Mutations in a minibinder modelled against UPF0260 protein COB77_00725

The surface covered by the binder lay mainly in the C-terminal part of the target, UPF0260 protein COB77_00725 from Gammaproteobacteria, where helical segments and loops presented a mixture of aromatic, aliphatic and acidic side chains. The binder was a helical protein of 73 residues. All structures were predicted, and every statement about binding was computed from them rather than measured.

Target sequence: MSEDKFWESKTLQQMSHHEWESLCDGCGLCCLVKIEDEDTGEIFNTTVSCRQLDTQSCRCRDYKNRLADVPMCIQITLDNLPQLNWLPDSCAYKLLYEGEPLPSWHPLLTGNNHTVHDAGVSAKWFAQSEEYIHPEQLVEFIVFPEK

Starting binder sequence: SRAMRTRRFERMMRVVLPPLAEHHRQGYDNALQVFDNVVNVQAALYPPSEKEAELVRELRAEFRAQLLELMAQ

Here is the predicted structure of the unmutated complex.
Amino acid sequence: MSEDKFWESKTLQQMSHHEWESLCDGCGLCCLVKIEDEDTGEIFNTTVSCRQLDTQSCRCRDYKNRLADVPMCIQITLDNLPQLNWLPDSCAYKLLYEGEPLPSWHPLLTGNNHTVHDAGVSAKWFAQSEEYIHPEQLVEFIVFPEK
Amino acid sequence: SRAMRTRRFERMMRVVLPPLAEHHRQGYDNALQVFDNVVNVQAALYPPSEKEAELVRELRAEFRAQLLELMAQ
């Protein structure tokens, strides 16, 4: 058996739970607070993170209970993935769903979970916990393309 | 909306500097390269205006000077 890379040899439906979870690069971008445009329904990210995101490690402090404890937290599944338009273009789930290769810095390719941060992709460098941000000022932290 | 875009851009770029300085203090020698990578990611998503590009150059020079000062300690 070659040491085939499961993300190249398996469909998303064929992946085990552990394989599916290992696709996450640890960028922390999905833990950013989001704002929905009430007119268009479009969702925009902010630079403000969920209080459960440890901004030093860029990992959830209580991953196991996140769906019960955090109302806006979501589990990425094959069924909901096409609807998650706000996922970053670098997200492995999005890339593989679209038939694209993993980025060269992805931990599955490098064996190193720091490479996503070194690539400048992750929330690690800019995330500010919602614990320290007044809710009425959240709109000042929106990050989105002009179009 | 351009003024709001520029204010958010500046805030984000300034927020990045302290964690990158800590990264350097922890013994990693790539903090300036990581800064450049963050800028490149943002530029791909949100191409900078001439004013924003000038701000990035100023912040980069400031950060480089900060890193050199840390090395002298």

In the starting model, the binder's first helix ran from target Glu140 and Ile142 across Phe126 to Trp125, while its second helix covered target Asp118 to Gly120. Each mutant was made from, and compared with, the best design at that point, called the reference. Mutations were all in the binder, and target residues are identified as such.

Mutant 1. Gln33 to Arg was combined with Tyr46 to Asn. Gln33, in the second helix, had no stable contact, whereas Tyr46, in the loop after it, rested on target Pro145. The modelled interaction became much weaker, and the binder could not be placed with confidence. Loss of the ring against proline was a possible cause, although the two mutations were not separated.

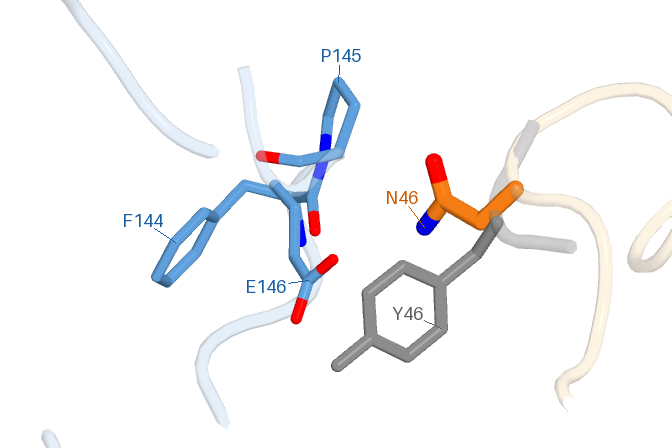
Tyr46 to Asn near target Phe144, Pro145 and Glu146, with the old side chain in gray, the new one in orange and target residues in blue. In every panel, a dashed line is a polar contact in that particular model; the text goes by what most predictions agree on, which may be fewer bonds.

Mutant 2. Val34, which lay in the second helix against target Asp118 and Trp125, was changed to Ala. The mutant was predicted to bind far more weakly, with no reliable docking position. Alanine was probably too short to replace the branched side chain against the tryptophan ring.

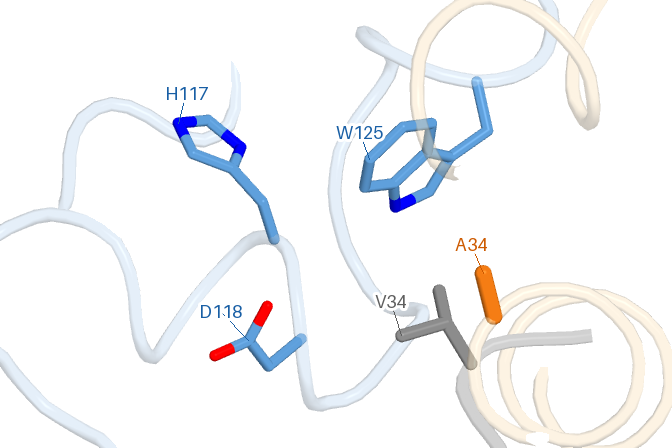
Val34 to Ala beside target His117, Asp118 and Trp125.

Mutant 3. Tyr46 to Thr, made alone, replaced the ring that met target Pro145. The predicted effect was strongly negative, and the position of the binder again became uncertain. This suggested that the starting arrangement relied on the tyrosine, whose broad face suits packing against proline.

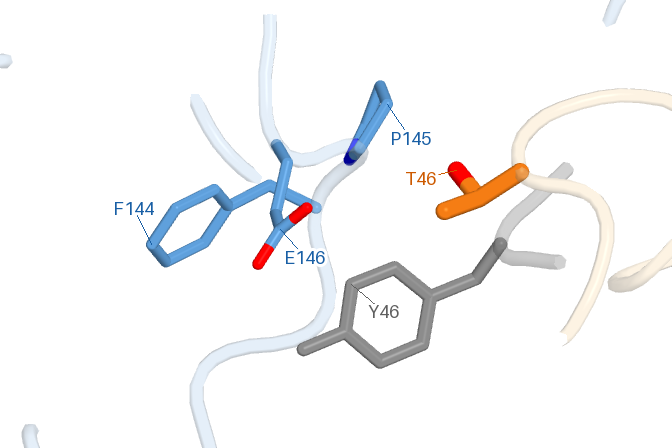
Tyr46 to Thr near target Phe144, Pro145 and Glu146.

Mutant 4. Arg5 to Asn was paired with Tyr28 to Ser. Arg5, early in the first helix, had no persistent partner, and the loop residue Tyr28 only grazed target His114. The modelled interaction grew stronger, and this mutant became the reference. Neither new residue held a contact, and binder Val15 lost its packing on target Gln128, so the contacts did not explain the gain.

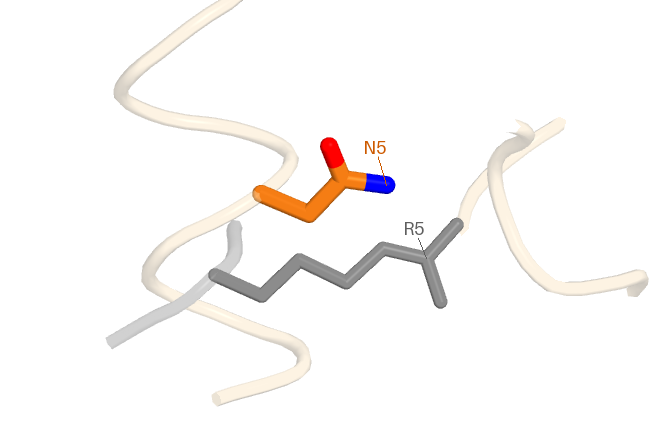
Arg5 to Asn, with no target residue close enough to be drawn.

Mutant 5. Val41 to Met altered a second-helix residue that lightly brushed target Ala119, Gly120 and Val121. Predicted binding was much weaker. The methionine packed on target Gly120 and Val121, and binder Arg8 gained packing on target Ile142. Added contact was therefore no guarantee of improvement; the long, flexible side chain may have fitted poorly against this loop.

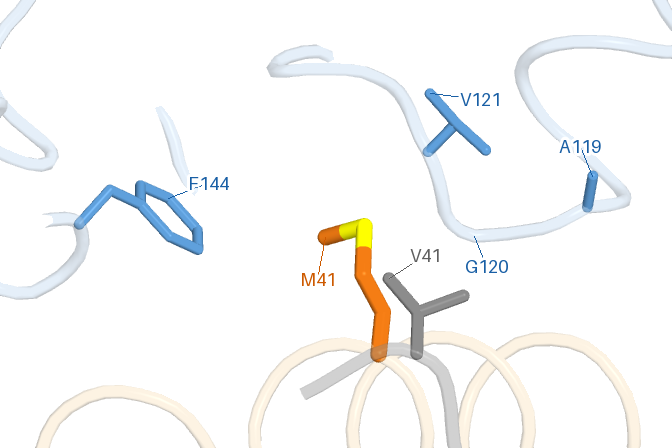
Val41 to Met beside target Ala119, Gly120 and Val121.

Mutant 6. Val15 to Leu and Pro19 to Trp enlarged two first-helix residues, which had touched target Phe126 and Trp125, respectively. The modelled interaction weakened sharply, leaving no dependable placement. The extra bulk may have crowded the aromatic pair, or removing proline may have reshaped the helix.

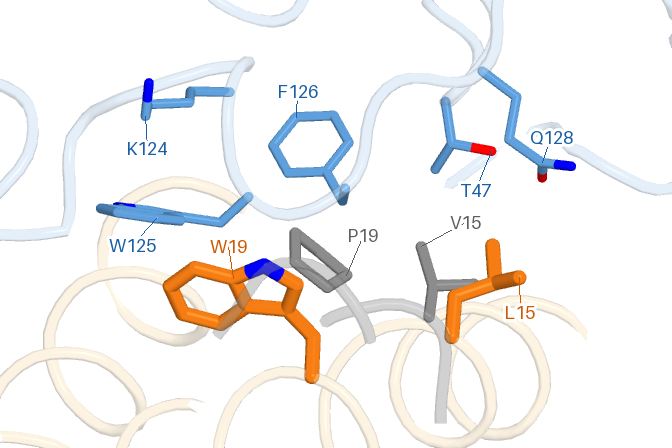
Val15 to Leu and Pro19 to Trp near target Trp125, Phe126 and Gln128.

Mutant 7. Asn37 of the second helix, which hydrogen-bonded to the backbone of target Asp118 and packed on target Ala119, was mutated to Ser. The predicted effect was negative. Serine kept the packing but lost the hydrogen bond, probably because its hydroxyl could not reach as far as the amide. New contact between binder Val16 and target Phe126 did not compensate.

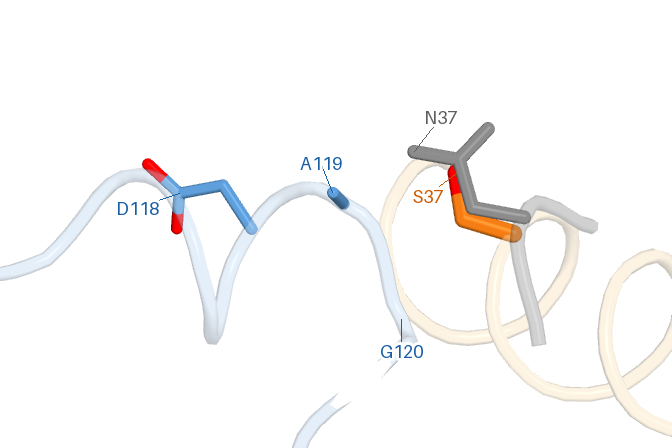
Asn37 to Ser beside target Asp118, Ala119 and Gly120.

Mutant 8. Met12 to Tyr changed a first-helix residue lying among target Phe126, Val143 and Phe144. Predicted binding was essentially unchanged, and the reference was retained. Tyrosine packed only on target Phe126, where contact between rings may have offset the narrower set of partners.

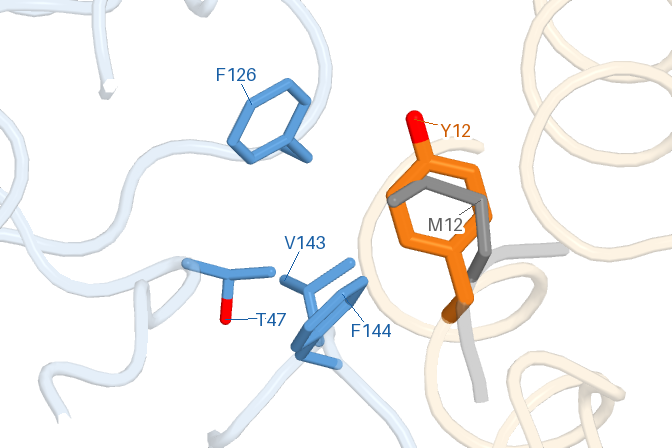
Met12 to Tyr among target Thr47, Phe126, Val143 and Phe144.

Mutant 9. Gln42, a second-helix residue in contact with target Phe144, was replaced by Leu. The mutant was predicted to bind more tightly and was adopted as the reference. The binder shifted, with Leu42 settling on target Phe126, Phe9 meeting target Phe144, and Arg8 engaging target Glu140 and the backbone of target Val139. Binder Asn30 and Asn37 lost hydrogen bonds to target Asp118, and Val16 left target Trp125. A nonpolar side chain probably suited the phenylalanine ring better than an amide, although the rearrangement may also have contributed.

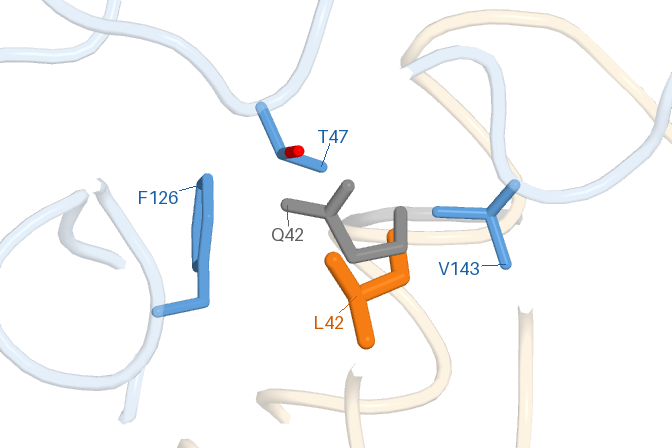
Gln42 to Leu near target Thr47, Phe126 and Val143.

Mutant 10. Tyr46 to Asn was tested alone, with the tyrosine now lying on target Phe44 and Ile142. The predicted effect was neutral, and the mutation was not kept. Asparagine packed on target Phe44 and Asn45 and hydrogen-bonded to the backbone of target Asn45 and Val143. These bonds plausibly substituted for the ring in the shifted arrangement, so the contrast with mutant 1 suggested that the needs of this position depended on its surroundings.

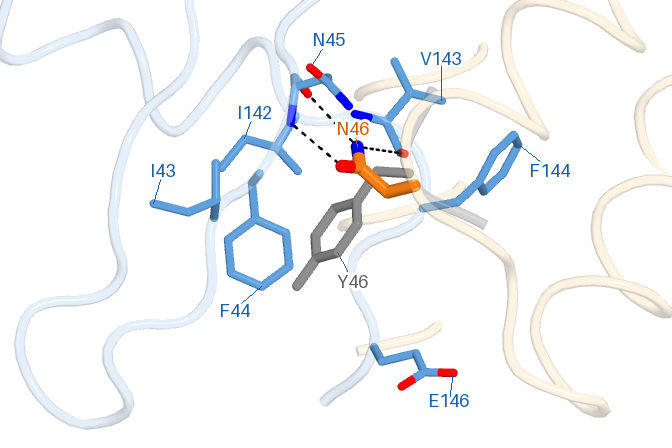
Tyr46 to Asn near target Phe44, Asn45, Ile142 and Val143.

Mutant 11. Leu20 to Phe was introduced with Tyr46 to Ile. Leu20, in the first helix, had rested on target Trp125, and Tyr46 on target Phe44 and Ile142. The pair was predicted to bind much more weakly, and no convincing complex emerged. Phenylalanine may have been too large beside the tryptophan, while isoleucine offered neither a ring nor an amide; either could have been responsible.

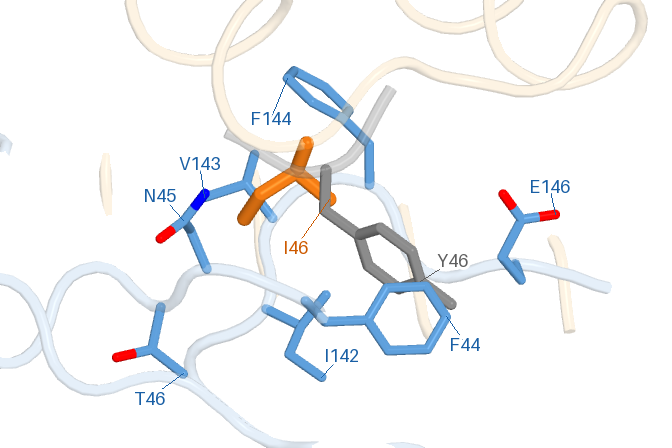
Tyr46 to Ile near target Phe44, Asn45 and Ile142.

Mutant 12. Val34 to Ala accompanied Pro47 to Arg. Val34 had packed on target Trp125, and the loop residue Pro47 on target Phe44. The modelled interaction got weaker. Ala34 only skimmed target Asp118 to Gly120, Arg47 formed a hydrogen bond through backbone with target Lys147, and binder Tyr46 left target Phe44. Lost packing on the tryptophan was consistent with mutant 2, though the proline replacement may have shared the cost.

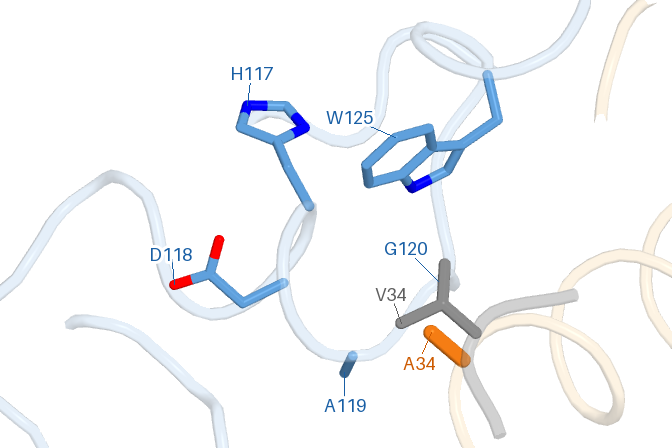
Val34 to Ala near target Asp118, Ala119, Gly120 and Trp125.

Mutant 13. Arg8 to Val and Phe9 to Ala shortened neighbours in the first helix. Arg8 had hydrogen-bonded to the backbone of target Val139 and Ile142 and packed on target Glu140, Val143 and Pro145; Phe9 had covered target Val143 and Phe144. A large drop in predicted binding followed. Val8 kept only packing on target Glu140 and Val143, and Ala9 had no lasting contact. Removing both hydrogen-bond donors and an aromatic surface probably loosened the hold on the target's tail.

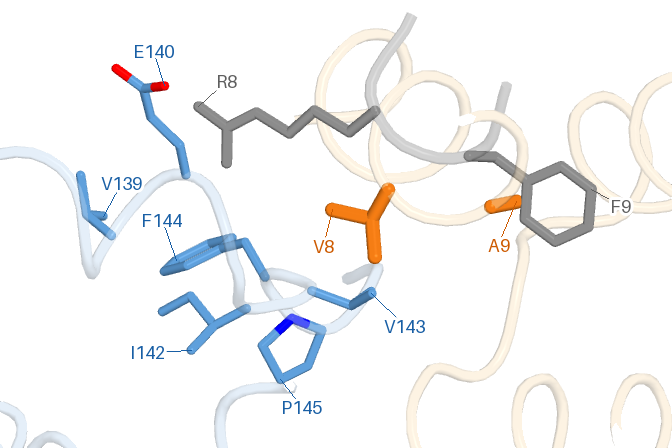
Arg8 to Val and Phe9 to Ala along target Val139, Glu140 and Ile142 to Pro145.

Mutant 14. His23 to Asn was made together with Glu52 to Asp. His23, in the first helix, had lain on target Trp125, and Glu52, in the loop before the third helix, on target Phe144. The modelled interaction stayed about the same, so the reference stood. Asn23 made only marginal contact with the tryptophan, Asp52 had no stable partner, and binder Asn5 reached target Phe144. The original contacts were either minor or offset by such adjustments.

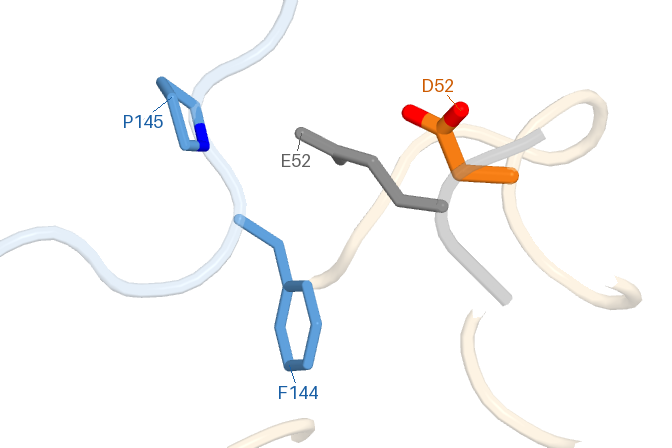
Glu52 to Asp near target Phe144 and Pro145.

Mutant 15. Asn5 to Arg restored the starting residue at a position without a steady contact, while Glu52 to Asp again shortened the side chain touching target Phe144. The predicted effect was positive, and both mutations were carried forward. Arg5 and Asp52 each packed on target Pro145. Binder Arg7 and Arg8 formed salt bridges with target Glu140 and Glu146, respectively, and the Phe9 backbone hydrogen-bonded to that of target Val143. Better engagement of the acidic tail was the likely reason, but neither residue could be credited alone, since each had appeared earlier without these contacts.

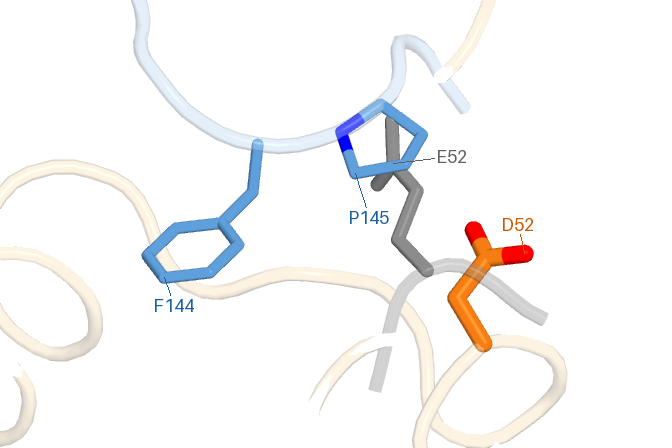
Glu52 to Asp beside target Phe144 and Pro145.

Mutant 16. Met12 to Gln was combined with Val41 to Ile. Met12 had contacted target Thr47, Phe126 and Val143, and Val41 target Leu29, Val121 and Phe126. This mutant was predicted to bind more weakly. Ile41 kept the same partners, whereas Gln12 touched target Thr47 and hydrogen-bonded to it and to the backbone of target Phe126. The salt bridges from binder Arg7 and Arg8 were lost. An amide may have been a poor substitute for packing on the phenylalanine, or extra bulk at position 41 may have been unfavourable, as with methionine.

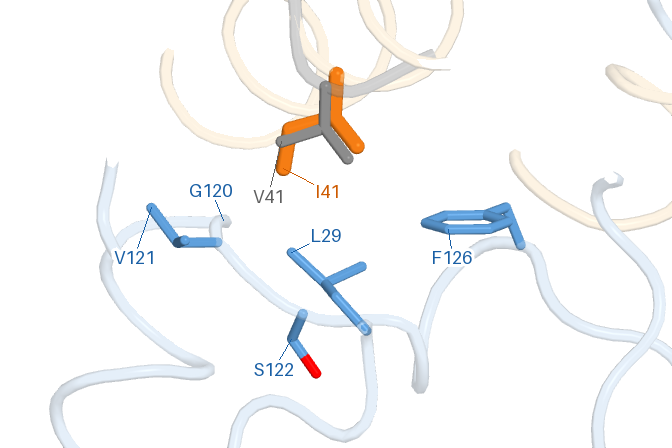
Val41 to Ile among target Leu29, Val121 and Phe126.

Mutant 17. Val56, in the third helix and touching target Phe144, was changed to Tyr. No appreciable change in binding was predicted, and valine was retained. Tyrosine met the same ring, while binder Phe9 lost its backbone hydrogen bond and Tyr46 lost contact with target Ile35 and Asp37. The site apparently had room for a larger residue without any net benefit.

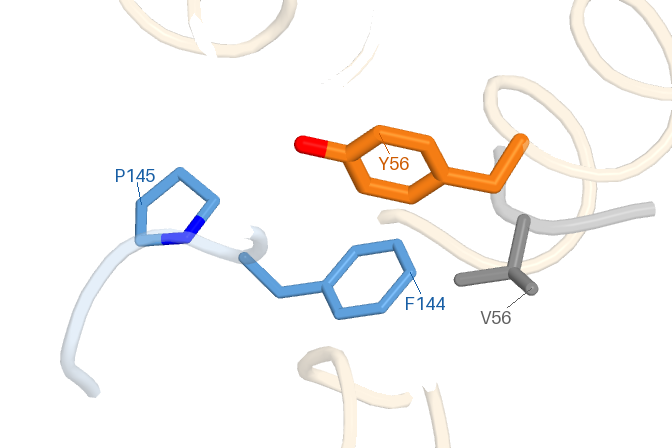
Val56 to Tyr near target Phe144 and Pro145.

Mutant 18. Arg5 to Pro was paired with Phe9 to Leu. Arg5 had lain against target Pro145; Phe9 had packed on target Val143 and Phe144 and shared a backbone hydrogen bond with the former. The modelled interaction became weaker. The binder shifted, neither new residue maintained a contact, and the Arg7 and Arg8 salt bridges disappeared. Proline may have disturbed the helix, and leucine may have covered the tail less well.

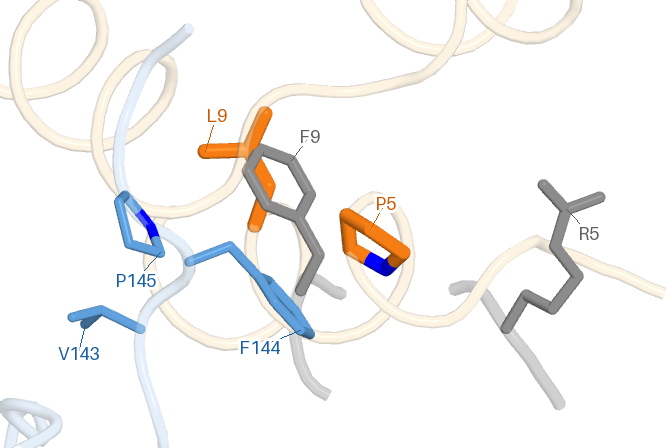
Arg5 to Pro and Phe9 to Leu near target Val143, Phe144 and Pro145.

Mutant 19. Phe9 to Leu was examined alone, replacing the ring on target Val143 and Phe144. The predicted effect was strongly negative. Leucine touched target Phe144 but lost both the packing and the backbone hydrogen bond with target Val143. Binder Arg8 also lost its salt bridge to target Glu146, and Met12 left target Thr47. The phenyl ring thus seemed to hold the tail in place for its neighbours. The contacts did not explain why mutant 18 suffered less.

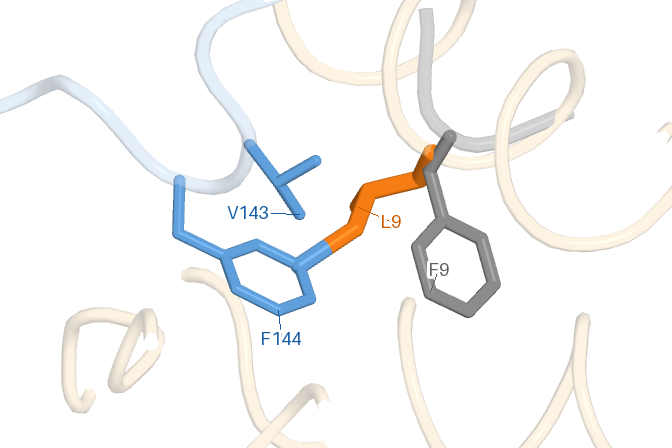
Phe9 to Leu beside target Val143 and Phe144.

The best design overall was mutant 15, which differed from the start by Tyr28 to Ser, Gln42 to Leu and Glu52 to Asp. It was predicted to bind much more tightly than the starting design, with a confidently modelled interface.

Final binder sequence: SRAMRTRRFERMMRVVLPPLAEHHRQGSDNALQVFDNVVNVLAALYPPSEKDAELVRELRAEFRAQLLELMAQ

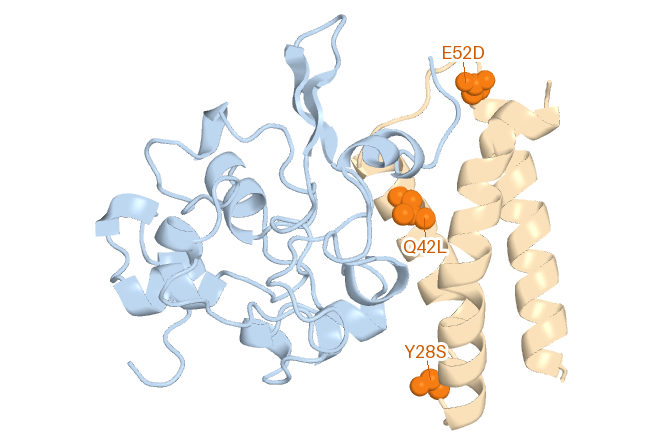
The final complex, with the target in pale blue, the binder in pale orange and side chains that differ from the start as orange spheres.

Taken together, the predictions favoured close nonpolar packing on target Trp125 and Phe126. Binder Val34 was preferred to alanine, and Leu42 to glutamine. Position 12 accepted methionine or tyrosine, while valine remained the choice at position 41. Along the neighbouring target segment from Asp118 to Gly120, Asn37 reached the backbone where serine did not.

At the target's tail, the models favoured an aromatic Phe9 against target Val143 and Phe144. It was flanked by Arg8, which bonded to backbone and to target Glu146, and by Arg7 and Arg11, which paired with target Glu140. Arg5 and Asp52 were favoured as a pair beside target Pro145. Tyrosine was the most dependable residue at binder position 46, with asparagine matching it once the loop lay on target Phe44.

The predictions argued against shrinking Phe9, Val34 or Asn37 and against lengthening Val41. Less certainly, because those mutations came in pairs, they also disfavoured removing Arg8, placing glutamine at position 12, and adding bulk at binder positions 15, 19 and 20 over the target's aromatic pair.